Biochemist: The target is an HPr domain-containing protein from Fictibacillus, possibly just one domain of it, and the design is a 92-residue minibinder.

Target sequence: MKNISSRSYSANGKITAAKAMSILKTAHKYKNKVFISREGMTLPAQQLASLVSFFLTLKEGESFLVIAEGRDADAFLDHLHHQFQ

Starting binder: SLDKLFDELEKKMLEYVDEMAELGVPEKISKKYRKIVKKSVKLMRKEVKKNGDPAKVVVKIVKDLLKKDPSSKEFYEVMLALGLRLIKMAAQ

Where do they meet?

Structural biologist: Mostly on the target's helices, at A17, A18, A49, V52, S53, L56 and T57, with T16, R38 and M41 nearby. The binder presents K12, Y16, E19 and L23 from helix 1, and V78, A81, L82, R85, K88 and M89 from helix 4. Nothing here comes from an assay: every structure and every effect on binding is a model's prediction.

Biochemist: What does A81N/R85V do in the binder's helix 4?

Structural biologist: It is predicted to improve binding. A81 only rests against target A49, whereas asparagine also hydrogen-bonds to target S50 and S53. Valine gives up R85's hydrogen bond to target T57 and most of its packing, but removes a positive charge near target R38. Either change could be responsible. Both carry forward, and each mutant builds on, and is compared with, the best design so far.

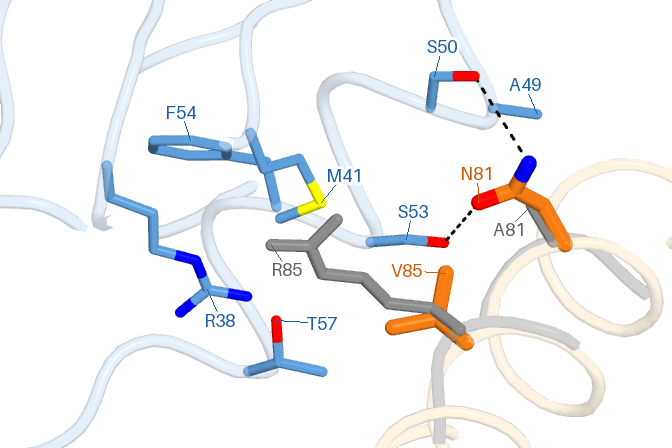
A81N/R85V near target R38, A49, S50, S53 and T57, with old side chains gray, new ones orange and target residues blue. The close-ups each come from a single predicted structure, whose polar contacts are dashed; some don't hold up in repeat predictions, and the text doesn't count them.

Biochemist: And E74Y, in the same helix?

Structural biologist: That ranks far worse. The glutamate only grazes target L48, yet with tyrosine the model cannot place the binder reliably. So light a contact doesn't explain the loss.

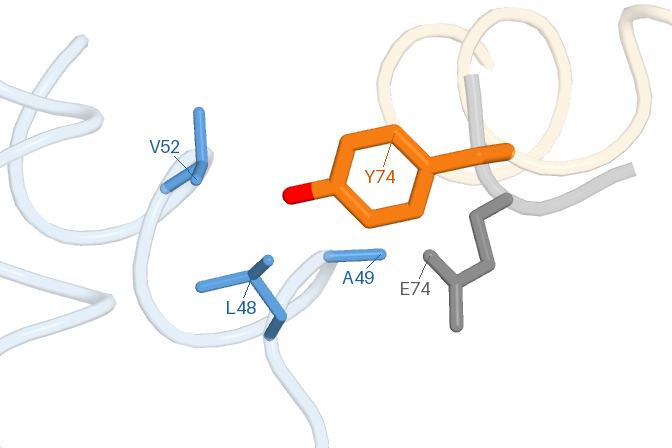
E74Y beside target L48, A49 and V52.

Biochemist: What about E74L?

Structural biologist: It ranks worse, again without a dependable pose. Leucine might seem a natural partner for target L48, but the glutamate's charge or polarity may matter more than added hydrophobic surface. E74 stays.

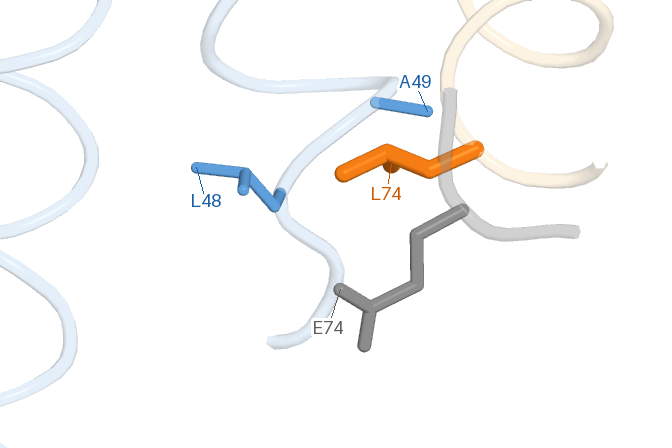
E74L beside target L48 and A49.

Biochemist: How does L82Q fare?

Structural biologist: It is a far poorer predicted binder. L82 lies against target S53 and L56, and its backbone hydrogen-bonds to S53. With glutamine, no convincing complex emerges. I infer that a polar amide is badly suited to covering the target's leucine.

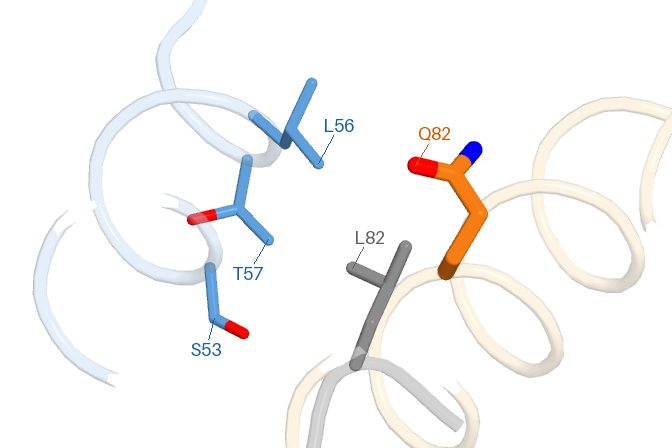
L82Q with target S53, L56 and T57.

Biochemist: Take E74I/V78W next.

Structural biologist: The pair ranks far lower, and the binder's placement becomes uncertain. V78 fits against target A49 and V52, where tryptophan may be too bulky. But replacing E74 is costly by itself in the earlier mutants, so I can't apportion the blame.

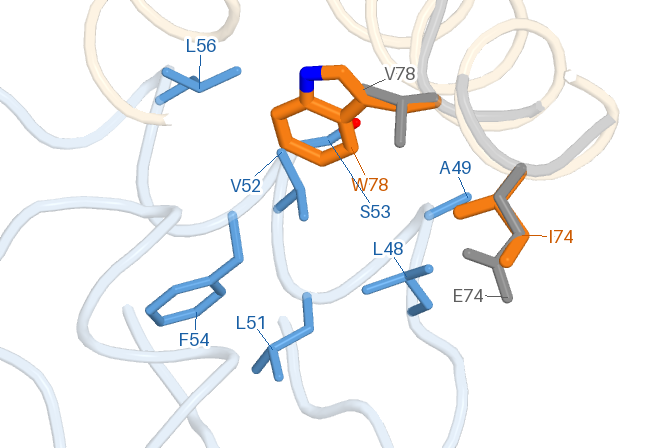
E74I/V78W laid onto the earlier design's pose, near target L48, A49 and V52.

Biochemist: What happens with E19D/L82I, which spans helices 1 and 4?

Structural biologist: It is predicted to impair binding. Aspartate keeps E19's hydrogen bond to the backbone of target A17 but loses the one to A18. Isoleucine still contacts target S53 and L56, without the backbone bond to S53. Binder N81 also loses its hydrogen bonds, and a new salt bridge from binder E15 to target K14 apparently doesn't compensate.

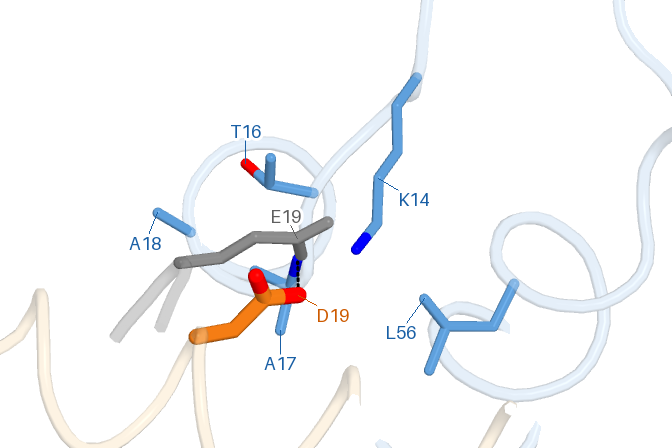
E19D with target K14, T16, A17 and A18.

Biochemist: And Y16E/V78F?

Structural biologist: This mutant ranks far worse and has no trustworthy pose. Y16 spreads across target A17, A18, V52 and L56, a nonpolar patch where a carboxylate would probably be unwelcome. Phenylalanine could also crowd target A49 and V52, so either change may be at fault.

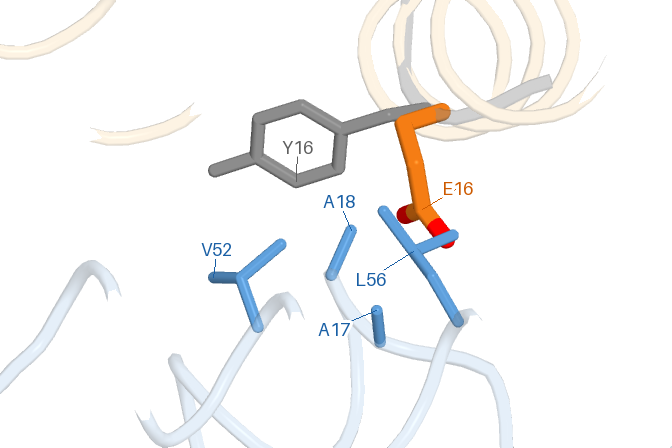
Y16E laid onto the earlier design's pose, with target A17, A18, V52 and L56.

Biochemist: Does L86M in helix 4 make a difference?

Structural biologist: It ranks about the same. Leucine and methionine each just brush target T57, so this looks like an edge position that accepts either. L86 is retained.

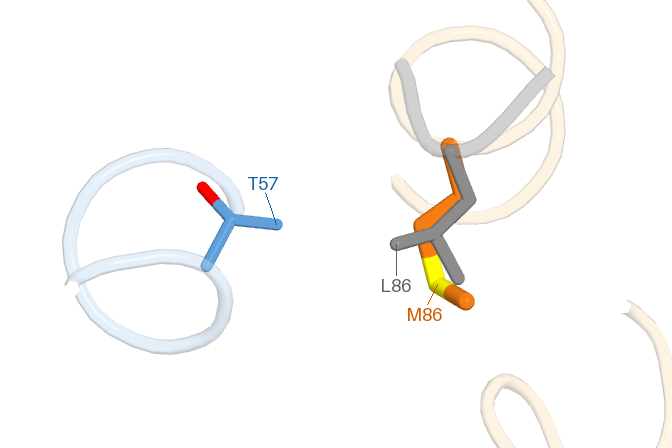
L86M beside target T57.

Biochemist: How about K12R/N81P?

Structural biologist: Binding is predicted to diminish sharply, and the docking is unreliable. K12 leans on target L56 and hydrogen-bonds to its backbone, which arginine could in principle do too. Proline cannot reproduce N81's bonds to target S50 and S53 and tends to distort helices. I suspect it more, though the pair doesn't isolate it.

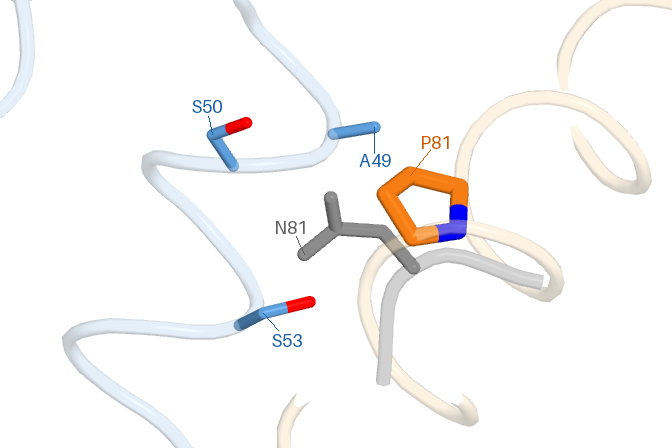
N81P laid onto the earlier design's pose, with target A49, S50 and S53.

Biochemist: What does E19K/L23I do to helix 1's contacts?

Structural biologist: It makes a poorer predicted binder. Lysine still touches target T16 but loses the hydrogen bonds to the backbone of A17 and A18, plausibly because backbone NH groups need an acceptor such as glutamate. Isoleucine doesn't maintain L23's contact with target A18. Binder Y16 also slips off A18, and binder N81 loses its bond to target S50.

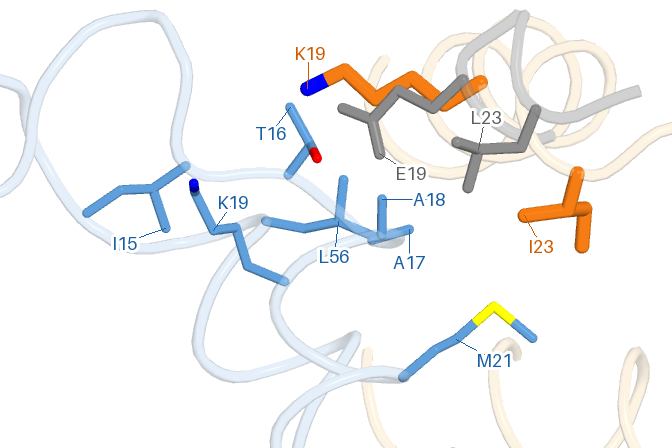
E19K/L23I near target T16, A17, A18 and M21.

Biochemist: And Y16E/M20A?

Structural biologist: That ranks far lower, with no settled binding mode. M20 only skims target A18, so losing Y16's broad nonpolar contact seems the likelier cause. Still, alanine might also remove support within the binder.

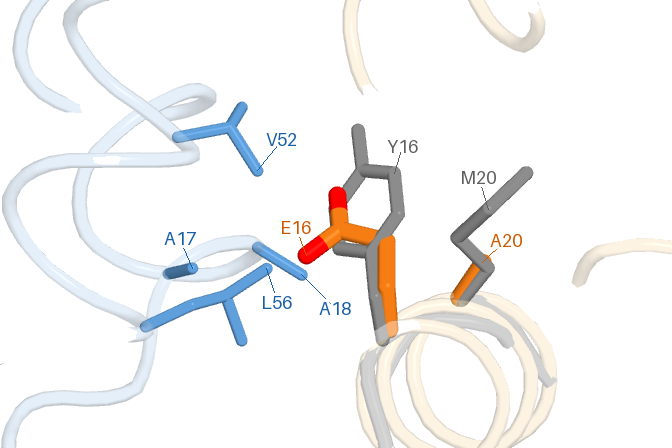
Y16E/M20A laid onto the earlier design's pose, with target A17, A18, V52 and L56.

Biochemist: Suppose the changes are Y16Q/L23P.

Structural biologist: They are predicted to impair binding severely, and the pose is again doubtful. Glutamine is uncharged but still lacks the ring that covers target A17, A18, V52 and L56. Proline replaces the leucine against target A18 and may disrupt helix 1. Every replacement of Y16 comes with another change, so its importance remains an inference.

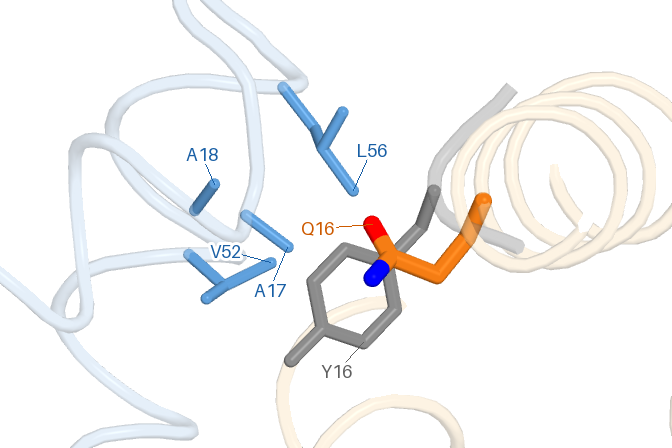
Y16Q with target A17, A18, V52 and L56.

Biochemist: What about N81S alone?

Structural biologist: It ranks higher and becomes the best design so far. Serine gives up asparagine's contacts with target S50, but keeps a hydrogen bond to S53, stays against A49 and adds a bond to A49's backbone. A short hydroxyl side chain seems to suit this close approach to the target helix.

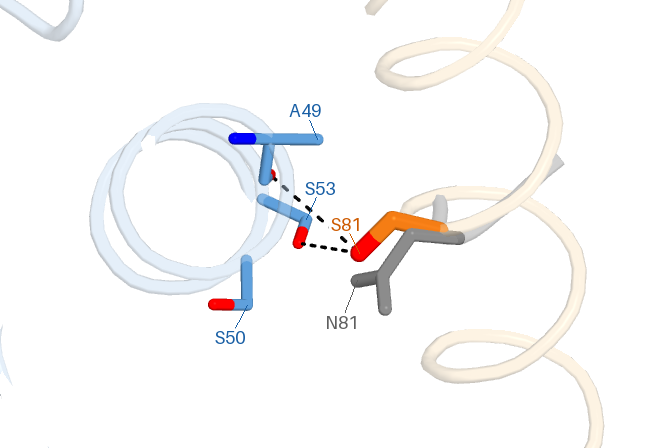
N81S with target A49, S50 and S53.

Biochemist: From there, S81T/L82Y?

Structural biologist: It is a much poorer predicted binder, and the model finds no secure placement. Threonine retains the hydroxyl but adds a methyl where S81 meets target A49 and S53. Tyrosine puts a large ring where L82 meets target L56. Crowding at either position is plausible.

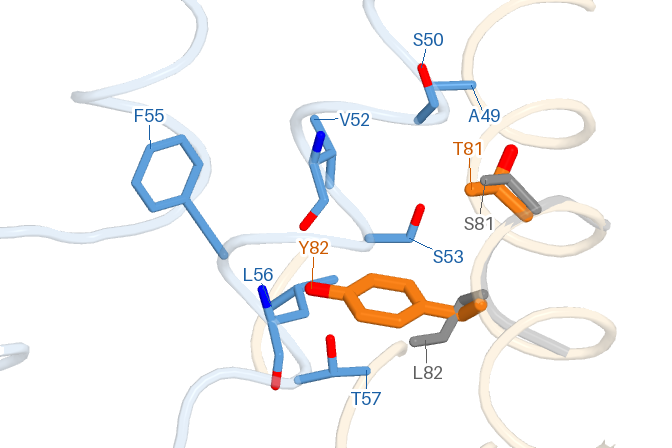
S81T/L82Y laid onto the earlier design's pose, near target A49, S53 and L56.

Biochemist: How does E74K/L82I compare?

Structural biologist: It ranks worse. E74 sits at the fringe of target K25 and L48, while lysine makes no lasting contact. The nearby K25 hints at why an acid might be preferred, though no salt bridge appears. Isoleucine touches target S53 instead of L56, perhaps because its branching near the backbone changes its reach. The two effects can't be separated.

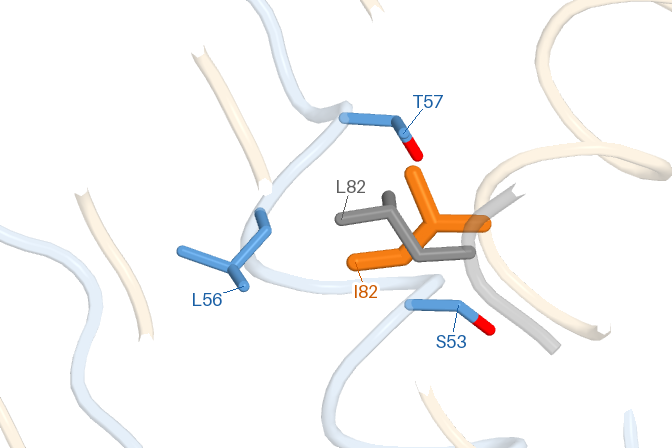
L82I with target S53, L56 and T57.

Biochemist: And L82M?

Structural biologist: Methionine is predicted to boost binding, so it carries forward. Leucine contacts only target L56 in this background, while methionine spans S53 and L56. A flexible, unbranched, nonpolar chain probably fits best. Elsewhere, binder L23 gains target M21 and binder Q92 hydrogen-bonds to the backbone of target G40. Binder Y16 shifts from target A18 to A17, and binder E19 loses its bond to A18.

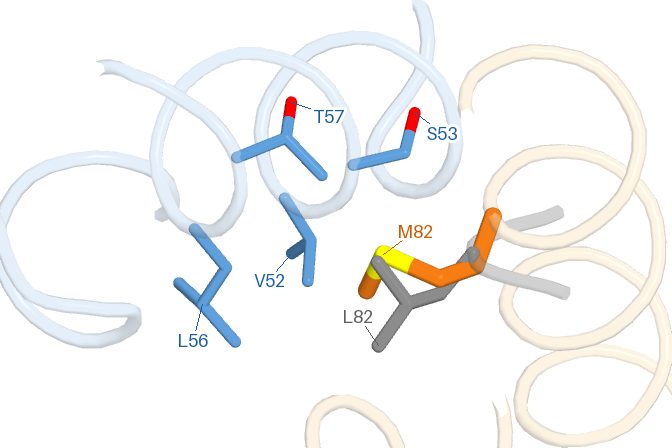
L82M with target V52, S53, L56 and T57.

Biochemist: What does K88P do, near the end of helix 4?

Structural biologist: It ranks far worse. K88 hydrogen-bonds to the backbone of G40 in a target loop, whereas proline holds no stable contact. Binder Q92 loses its bond to G40 as well, which suggests that proline disturbs the end of the helix besides removing a donor.

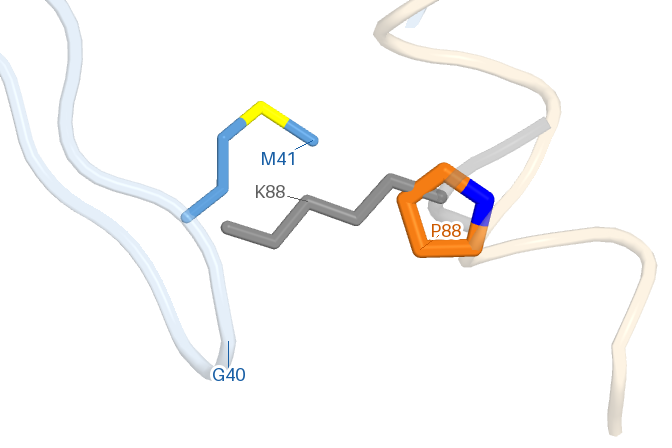
K88P beside target G40 and M41.

Biochemist: And S81A, restoring the starting residue?

Structural biologist: It is predicted to diminish binding greatly. Alanine still rests against target A49, but the hydrogen bonds to A49's backbone and to S53 vanish, as does binder Q92's bond to target G40. Since only a hydroxyl is removed, this argues that serine offers more than small size. S81 stays.

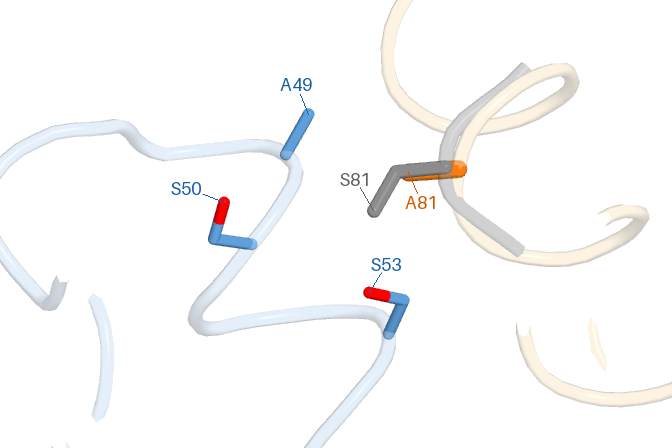
S81A with target A49, S50 and S53.

Biochemist: So which design is best overall?

Structural biologist: The one with A81S/L82M/R85V relative to the start. It ranks far better than the starting binder, and its interface is predicted with confidence.

Final binder: SLDKLFDELEKKMLEYVDEMAELGVPEKISKKYRKIVKKSVKLMRKEVKKNGDPAKVVVKIVKDLLKKDPSSKEFYEVMLSMGLVLIKMAAQ

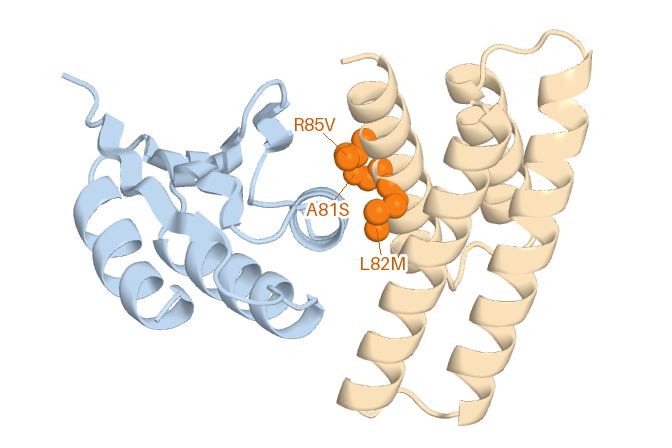
The final complex, with the target pale blue, the binder pale orange and side chains that differ from the start as orange spheres.

Biochemist: What does this target want from a binder?

Structural biologist: The predictions favor nonpolar cover with a few well-placed hydrogen bonds. On binder helix 1, that means aromatic Y16 over target A17, V52 and L56, L23 against target A18 and M21, an acceptor at E19 for the backbone of target A17, and a donor at K12 for that of L56. Those preferences rest on paired changes.

On helix 4, the clearest preferences are serine at 81, bonding to target A49 and S53, and methionine at 82, across target S53 and L56. Compact V78 meets target A49 and V52, while V85 and M89 cover target M41 and T57. K88 reaches the target's G40 loop, and glutamate is favored at 74 despite its modest contact.

The predictions discourage losing the hydroxyl at 81, glutamine at 82, replacing E74 and proline in the contacting helices. With less certainty, they also argue against polar replacements for Y16, large rings at 78 or 82, isoleucine at 82, and positive charge at 19 or near target R38.